The target is the citrate lyase subunit beta-like protein from Cupriavidus basilensis.

Target sequence: MAAAAIARSYLFVPANRPERFAKANASGAHAVILDLEDAVSDKDKCRARGLLEAYLANGGSGMVRINATQTEWFEGDVRLGREQGVTGIVLPKAESAADVALVARHLRARR

Starting nanobody, numbered sequentially along the chain: QVQLQESGGGLVQAGGSLRLSCATSTHTFSTYLMAWFRQAPGKEREFVAVLRGFDGSTDYANSVKNRFTISRDNAKNTVYLQMNSLKPEDTAVYYCAASTIIQIGGRAELYNNWGQGTQVTVSS

Backbone model:
């Protein structure tokens, strides 16, 4: 009973579908994850990042699932963590504290 | 997919101490975030403490600073909350939570694994 009331679902939205971001945020889901990883084909990942960048630049917010550290998209994706609207990052298949700390550094504000 | 089980709650007089434990499944969260939240009747769940496995840093809610300590034992896959100088306003169900979302704040919606809770009651 209490466990079910505590559990929340996340709504994953493909980052190459920016027309869906506002509807997802209005859906009543506990949180929305804007996804550059599984929901986006390899050929579209760079374009999807550009669409997500535009959304964030226009005051958008949300959590972002980026591509894994071993992929060619990681370096571009992880920089999104510096955008003010990014509240958290999902890093698939993180295997070390160093990888997590690297991603977290992009989220940290600098003075 | 990760299972969390809290224990160590109970009834204690004001000024007393308790240590809560949060046992995790065979998978350690030493790399990610582990946190304690609490919920008093009729209130929203509130942040208590966080331990960030990736750099060892901790943070606490102002209401518990200098009284509560979050810690871990990686060999036992267990996170602890040492609660000292307990007050009646600390009475709540305490929840252990874990996040696979990399973050630095204590927002409950960013934690995707939760335990069932353990009751702490502090009497005057």
């Amino acid at each position: 009973m209490a466990a079910a009331a505590i559990a929340r679902s996340y709504l994953f939205v493909p980052a190459n579908r920016p027309e869906r971001f506002a509807k997802a945020n209005a859906s009543g889901a506990h949180a929305v994850i804007l996804d550059l990883e599984d929901a986006v084909s390899d050929k579209d990942k760079c374009r999807a990042r550009g669409l997500l960048e535009a959304y964030l630049a226009n005051g958008g917010s949300g959590m972002v699932r980026i591509n894994a550290t071993q992929t060619e998209w990681f370096e571009g994706d992880v920089r999104l963590g510096r955008e003010q609207g990014v509240t958290g990052i999902v890093l698939p298949k993180a295997e070390s504290a160093a990888d997590v700390a690297l991603v977290a550094r992009h989220l940290r504000a600098r003075r | 997919q990760v299972q969390l089980q809290e224990s160590g709650g109970g009834l204690v007089q004001a000024g007393g101490s308790l240590r809560l434990s949060c046992a995790t499944s065979t998978h350690t969260f030493s790399t990610y975030l582990m946190a304690w939240f609490r919920q008093a009747p009729g209130k929203e769940r509130e942040f208590v403490a966080v331990l960030r496995g990736f750099d060892g840093s901790t943070d606490y809610a102002n209401s518990v600073k200098n009284r509560f300590t979050i810690s871990r034992d990686n060999a036992k896959n267990t996170v602890y909350l040492q609660m000292n100088s307990l007050k009646p306003e600390d009475t709540a169900v305490y929840y252990c939570a874990a996040s696979t979302i990399i973050q630095i704040g204590g927002r409950a919606e960013l934690y995707n694994n939760w335990g069932q809770g353990t009751q702490v009651t502090v009497s005057s």

All structures shown here, and all gains, losses and ties in binding, are computed estimates rather than measurements.

## Round 1: positions 101, 102 and 107

Our model estimates that swapping the binder's isoleucine 101 to glycine, isoleucine 102 to aspartate and arginine 107 to tyrosine greatly diminishes binding. In the starting CDR3 loop, Ile101 rests on target Tyr10, Met63 and Gly88, while Arg107 only grazes target Thr87. Binder Ile102 forms a backbone-to-backbone hydrogen bond with target Ile89 and nestles among Leu91, Val100, Val103 and Ala104.

The variant has no reliable pose. Removing one hydrophobic side chain and putting a charge in a nonpolar patch are both plausible causes.

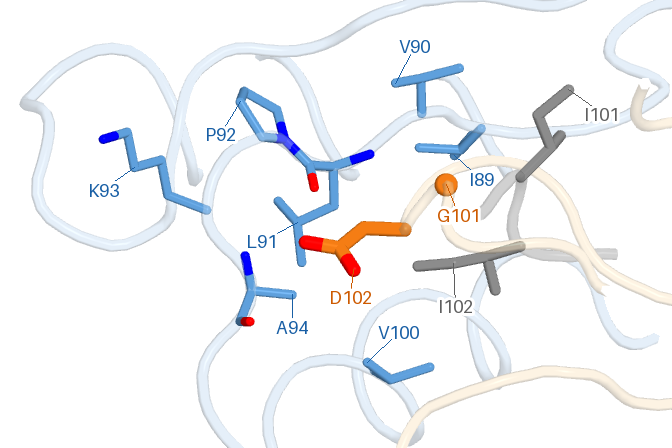
Isoleucine 102 to aspartate and isoleucine 101 to glycine, laid onto the parent's pose near target Ile89, Leu91 and Val100, with old side chains gray, new ones orange and target residues blue. Only one of the repeated predictions is pictured each time, with dashes for its possible hydrogen bonds; a bond that most other predictions lack is treated as absent in the text.

## Round 2: positions 110 and 112

On this prediction, leucine 110 to methionine with asparagine 112 to isoleucine would make binding much weaker. The parent's Leu110 lies against target Met63, and its Asn112 against target Tyr10. The variant cannot be placed with confidence, suggesting that hydrophobicity alone is not enough here.

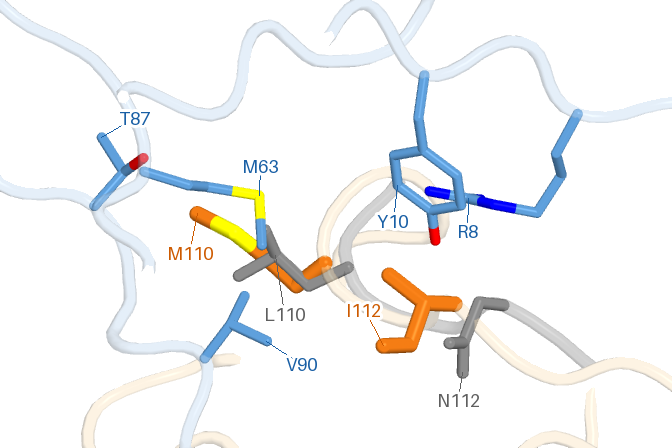
Leucine 110 to methionine and asparagine 112 to isoleucine, near target Tyr10 and Met63.

## Round 3: positions 54, 110 and 111

The binder is modified through phenylalanine 54 to methionine, leucine 110 to valine and tyrosine 111 to asparagine, and its predicted affinity falls sharply. In the parent, Phe54 of CDR2 covers a target helix at Ala97, Val100, Ala101 and Ala104. Binder Leu110 meets target Met63, and binder Tyr111 brushes target Tyr10. No dependable pose emerges, perhaps because the smaller replacements cover less nonpolar surface.

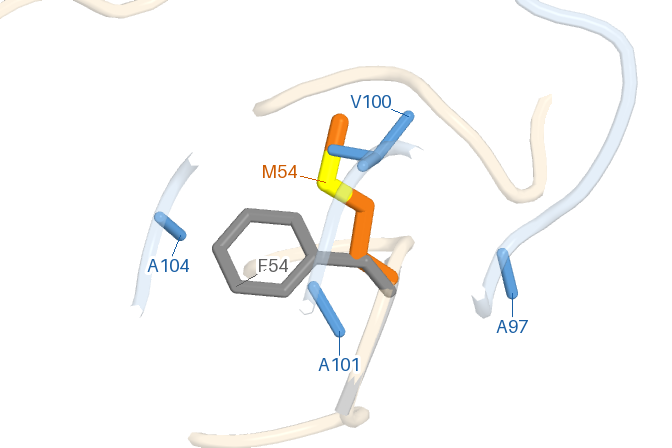
Phenylalanine 54 to methionine, laid onto the parent's pose beside target Ala97, Val100, Ala101 and Ala104.

## Round 4: position 99

Our model estimates that serine 99 to threonine greatly boosts binding. Neither residue makes steady contact with the target, so direct contacts do not explain the gain. The pose shifts, and threonine's branched side chain may favor a better-fitting CDR3 shape. This variant becomes the parent.

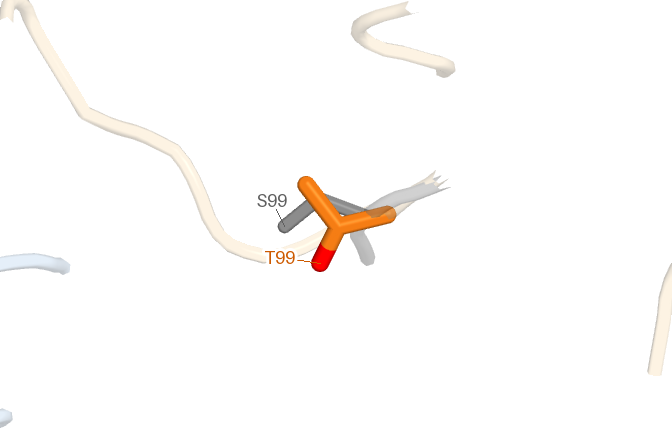
Serine 99 to threonine, with no target residue close enough to draw.

## Round 5: positions 54, 102 and 109

Phenylalanine 54 to tyrosine, isoleucine 102 to aspartate and glutamate 109 to tryptophan are predicted to make binding far weaker. The parent's Phe54 covers the target helix, its Ile102 now also reaches target Leu107, and its Glu109 skims target Tyr10 and Ala31. As in round 1, a variant with Asp102 has no convincing pose. Burying a carboxylate is probably costly, though neither round isolates it.

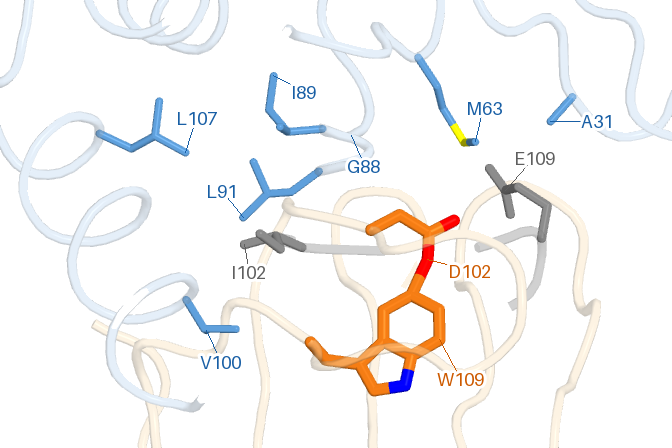
Isoleucine 102 to aspartate and glutamate 109 to tryptophan, near target Ala31, Ile89, Leu91 and Val100.

## Round 6: positions 30, 54 and 111

With serine 30 to proline, phenylalanine 54 to leucine and tyrosine 111 to serine, computed affinity drops steeply. The parent's Ser30 and Tyr111 make only glancing contact with target Ala97 and Tyr10, respectively. The new pose is uncertain. Losing the ring over the helix may matter, but so may proline's constraint on CDR1.

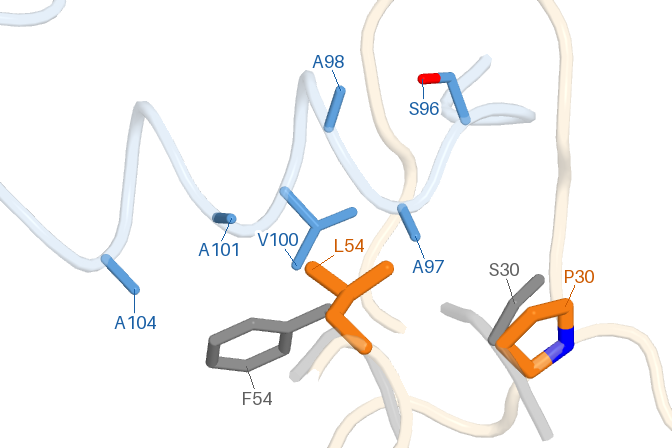
Phenylalanine 54 to leucine and serine 30 to proline, laid onto the parent's pose near target Ala97, Val100 and Ala104.

## Round 7: positions 30 and 105

Our model estimates that serine 30 to valine with glycine 105 to leucine diminishes binding. Binder Val30 settles against target Ala97, which serine only grazes, while position 105 has no steady contact before or after. These contacts do not account for the loss, and the parent stays.

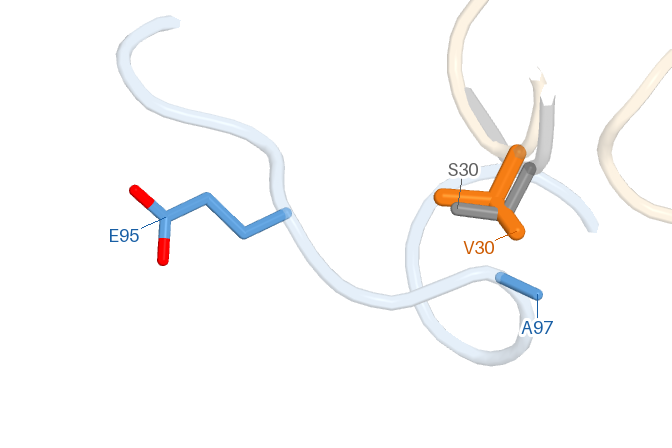
Serine 30 to valine, near target Glu95 and Ala97.

## Round 8: position 104

On this prediction, isoleucine 104 to tryptophan would make binding much weaker. The parent's Ile104 leans on target Leu107 and Arg108, whereas the variant finds no reliable placement. The larger ring may be hard to accommodate with the surrounding binder residues as they are.

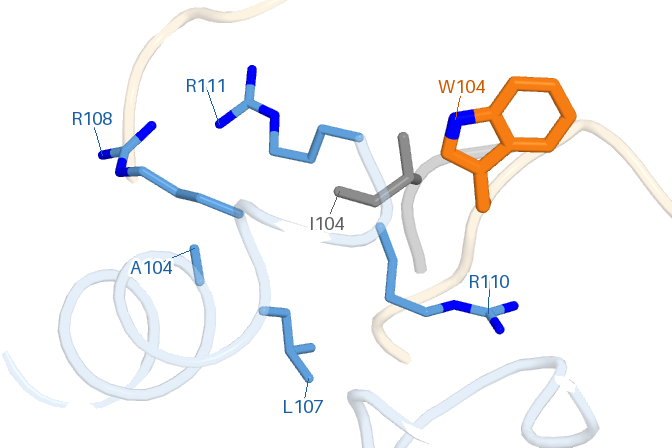
Isoleucine 104 to tryptophan, near target Ala104, Leu107, Arg108 and Arg110.

## Round 9: positions 31 and 112

The swaps are threonine 31 to asparagine and asparagine 112 to aspartate, and predicted affinity falls heavily. The parent's Thr31 touches target Ser96 and Val100, and its Asn112 lies on target Tyr10. Without a trustworthy new pose, the loss of threonine's methyl group and the added charge both remain possible causes.

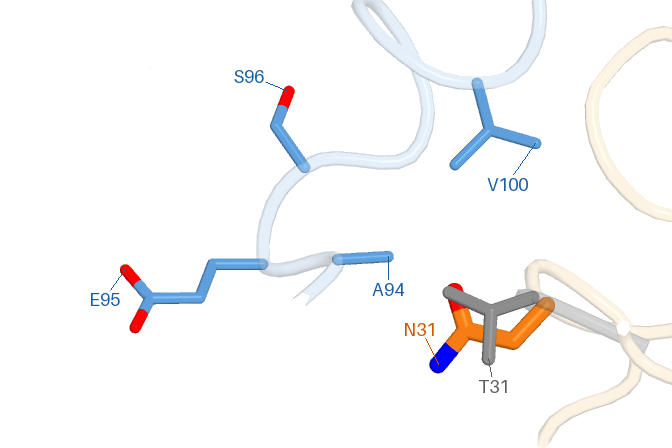
Threonine 31 to asparagine, near target Ser96 and Val100.

## Round 10: positions 31 and 101

Our model estimates that threonine 31 to aspartate with isoleucine 101 to leucine severely reduces binding. The parent's Ile101 fits against target Tyr10, Met63, Gly88 and Val90, and the variant's placement is unresolved. Leucine's different branching may spoil that fit, or binder Asp31 may be poorly suited to threonine's place beside target Val100.

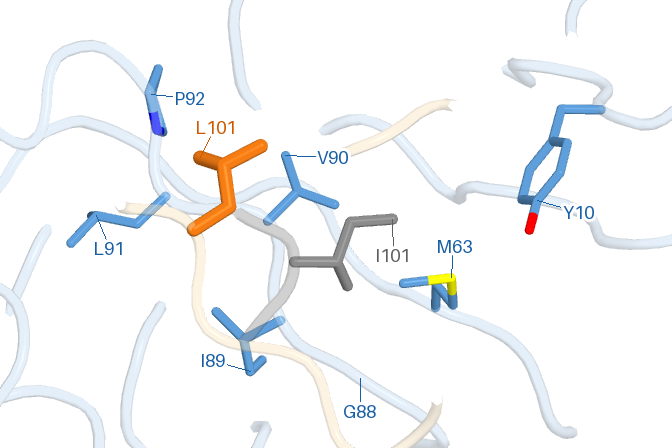
Isoleucine 101 to leucine, near target Tyr10, Met63, Gly88 and Val90.

## Round 11: positions 54, 104 and 105

Phenylalanine 54 to tryptophan, isoleucine 104 to tryptophan and glycine 105 to leucine are predicted to make binding stronger. Binder Trp54 covers the same helix residues with a broader ring. Binder Trp104 gives up isoleucine's contact with target Arg108, hydrogen-bonds to the backbone of target Ala104, and lies against Ala104, Leu107 and Arg110. Where glycine has no steady partner, Leu105 reaches target Thr87, Ala109, Arg110 and Arg111.

Elsewhere, binder Phe47 gains contact with target Arg111. Target Arg108 loses both a salt bridge with binder Asp55 and an unfavorable closeness to binder Arg52.

Trp104 alone hurts in round 8, and Leu105 belongs to a losing pair in round 7, so the swaps appear to depend on their context. All three carry forward.

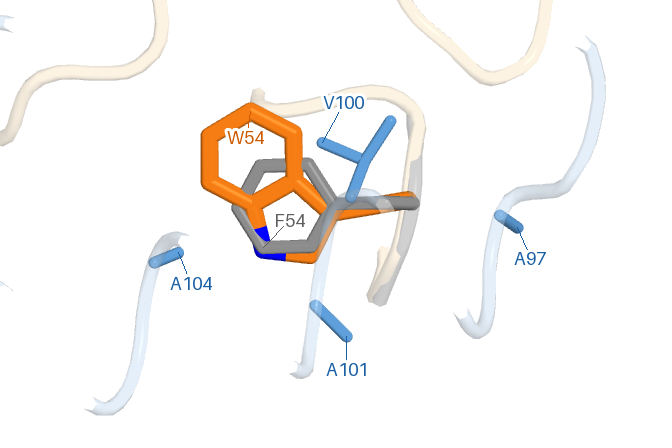
Phenylalanine 54 to tryptophan, beside target Ala97, Val100, Ala101 and Ala104.

## Round 12: positions 106 and 111

The binder is modified through glycine 106 to aspartate and tyrosine 111 to tryptophan, and its modelled affinity falls sharply. The parent's Gly106 just reaches target Arg111, and its Tyr111 skims target Arg8 and Tyr10. Such light contacts do not explain why the variant lacks a clear pose; the loop's shape may be disturbed.

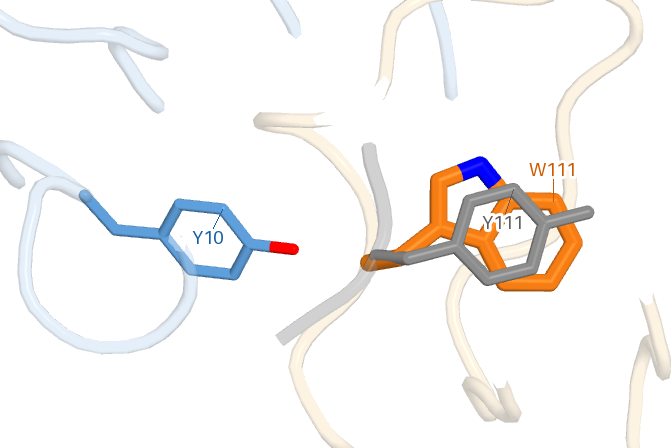
Tyrosine 111 to tryptophan, beside target Tyr10.

## Round 13: positions 30 and 103

Our model estimates that serine 30 to valine with glutamine 103 to serine boosts binding. Binder Val30 again sits more closely on target Ala97. Whereas Gln103 only brushes target Thr87, Gly88 and Leu107, the shorter serine hydrogen-bonds to the Thr87 backbone. Binder Ile101 also regains contact with target Val90. The new bond may steady CDR3, although neither swap is tested alone. Both enter the parent.

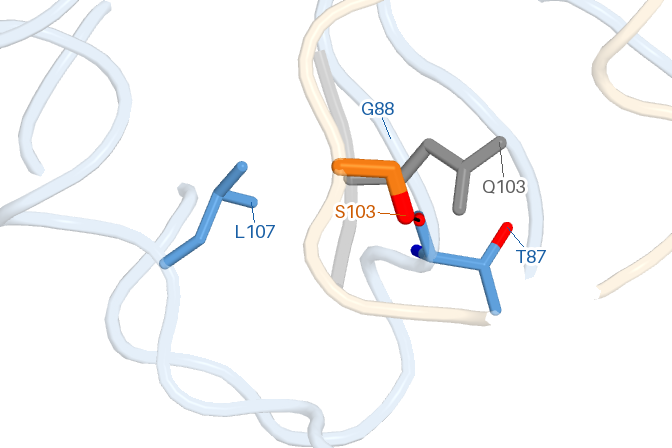
Glutamine 103 to serine, near target Thr87, Gly88 and Leu107.

## Round 14: positions 31, 104 and 107

On this prediction, threonine 31 to tryptophan, tryptophan 104 to valine and arginine 107 to aspartate would make binding far weaker. Binder Trp31 keeps threonine's contacts with target Ala94, Glu95 and Val100 and adds Ser96. Binder Val104 loses tryptophan's hydrogen bond and packing, merely grazing target Leu107 and Arg108.

Binder Asp107 loses a faint touch on target Thr87, and binder Leu105 leaves target Arg110. Target Arg108 is again near binder Asp55 and Arg52. The loosening around position 104 likely outweighs any added contact.

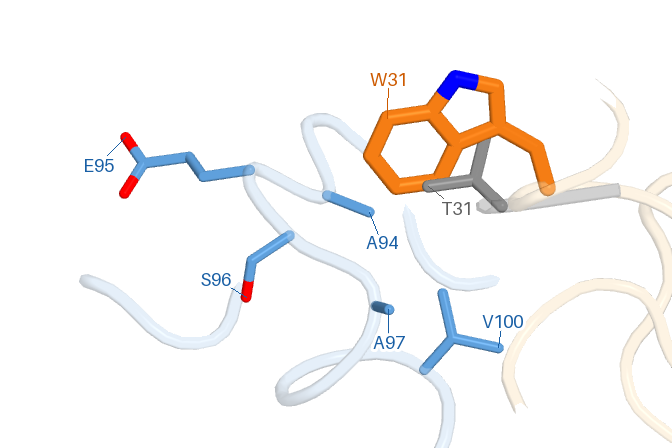
Threonine 31 to tryptophan, near target Ala94, Glu95, Ser96 and Val100.

## Round 15: positions 54 and 104

With tryptophan 54 to phenylalanine and tryptophan 104 to glycine, expected affinity drops steeply. Binder Phe54 keeps the same helix contacts, but Gly104 has no steady hold on the target. Binder Ile102 also loses target Leu91, and binder Leu105 loses target Thr87. This suggests that Trp104 supports its CDR3 neighbors in this parent.

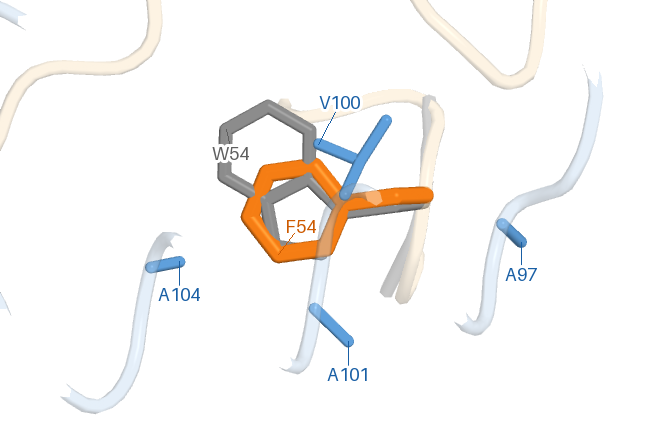
Tryptophan 54 to phenylalanine, beside target Ala97, Val100, Ala101 and Ala104.

## Round 16: positions 54 and 104

Our model estimates that tryptophan 54 to isoleucine with tryptophan 104 to leucine greatly diminishes binding. No credible pose remains. Both replacements are hydrophobic, but they probably cannot match the rings' broad coverage of the helix, and leucine's side chain cannot hydrogen-bond to target Ala104.

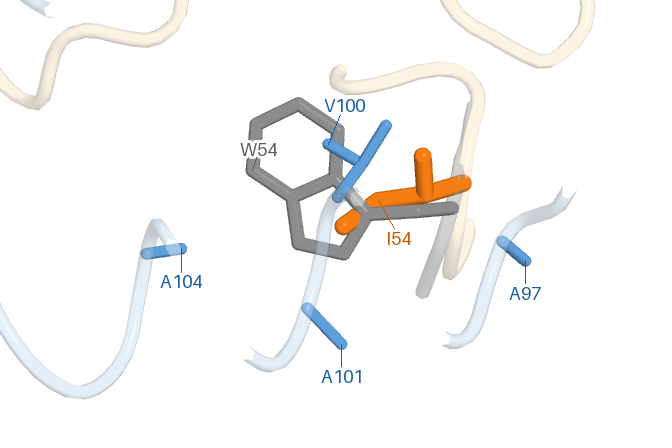
Tryptophan 54 to isoleucine, beside target Ala97, Val100, Ala101 and Ala104.

## Round 17: position 30

On this prediction, valine 30 to methionine would leave binding about the same. Either side chain rests on target Ala97, although binder Thr31 loses target Glu95 in the variant. The extra length seems to add little, and the parent keeps valine.

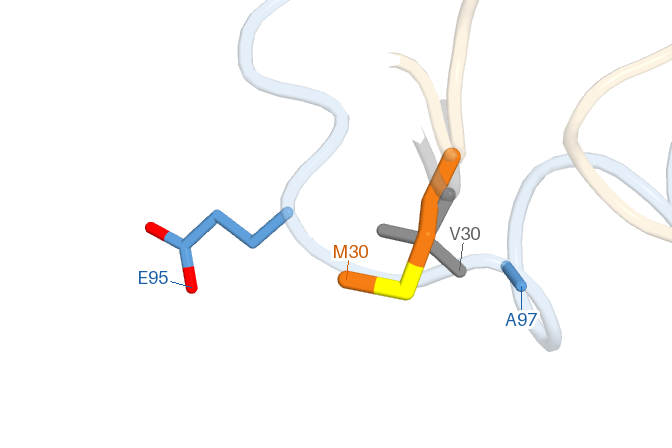
Valine 30 to methionine, near target Glu95 and Ala97.

## What the predictions favor

The best design comes from round 13 and is predicted to bind far better than the start, with a confidently modelled interface. It carries Val30, Trp54, Thr99, Ser103, Trp104 and Leu105.

Final sequence: QVQLQESGGGLVQAGGSLRLSCATSTHTFVTYLMAWFRQAPGKEREFVAVLRGWDGSTDYANSVKNRFTISRDNAKNTVYLQMNSLKPEDTAVYYCAATTIISWLGRAELYNNWGQGTQVTVSS

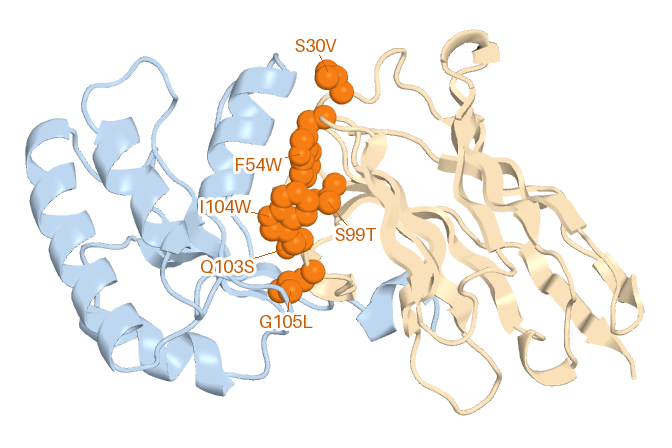
The final complex, with the target pale blue, the binder pale orange and side chains that differ from the start as orange spheres.

The predictions favor a hydrophobic center held by hydrogen bonds to the target's backbone. Binder Ile101 covers target Met63, Gly88 and Val90, while binder Ile102 pairs with target Ile89 and fills the space between Leu91 and the helix. That helix's alanine-rich face suits an aromatic ring at binder position 54, with valine or methionine at position 30 on its edge.

Along CDR3, the favored residues are threonine at 99, apparently for loop shape, a small hydrogen-bonding serine at 103, and tryptophan at 104 in the company of Trp54 and Leu105. Binder Thr31, Leu110 and Asn112 are best kept, against target Val100, Met63 and Tyr10, respectively.

The predictions disfavor aspartate at binder position 102, nonaromatic residues at 54, introducing Trp104 alone, and shrinking it once its partners are present. Most of these preferences come from combined swaps, so they are firmer for the combinations than for any single residue.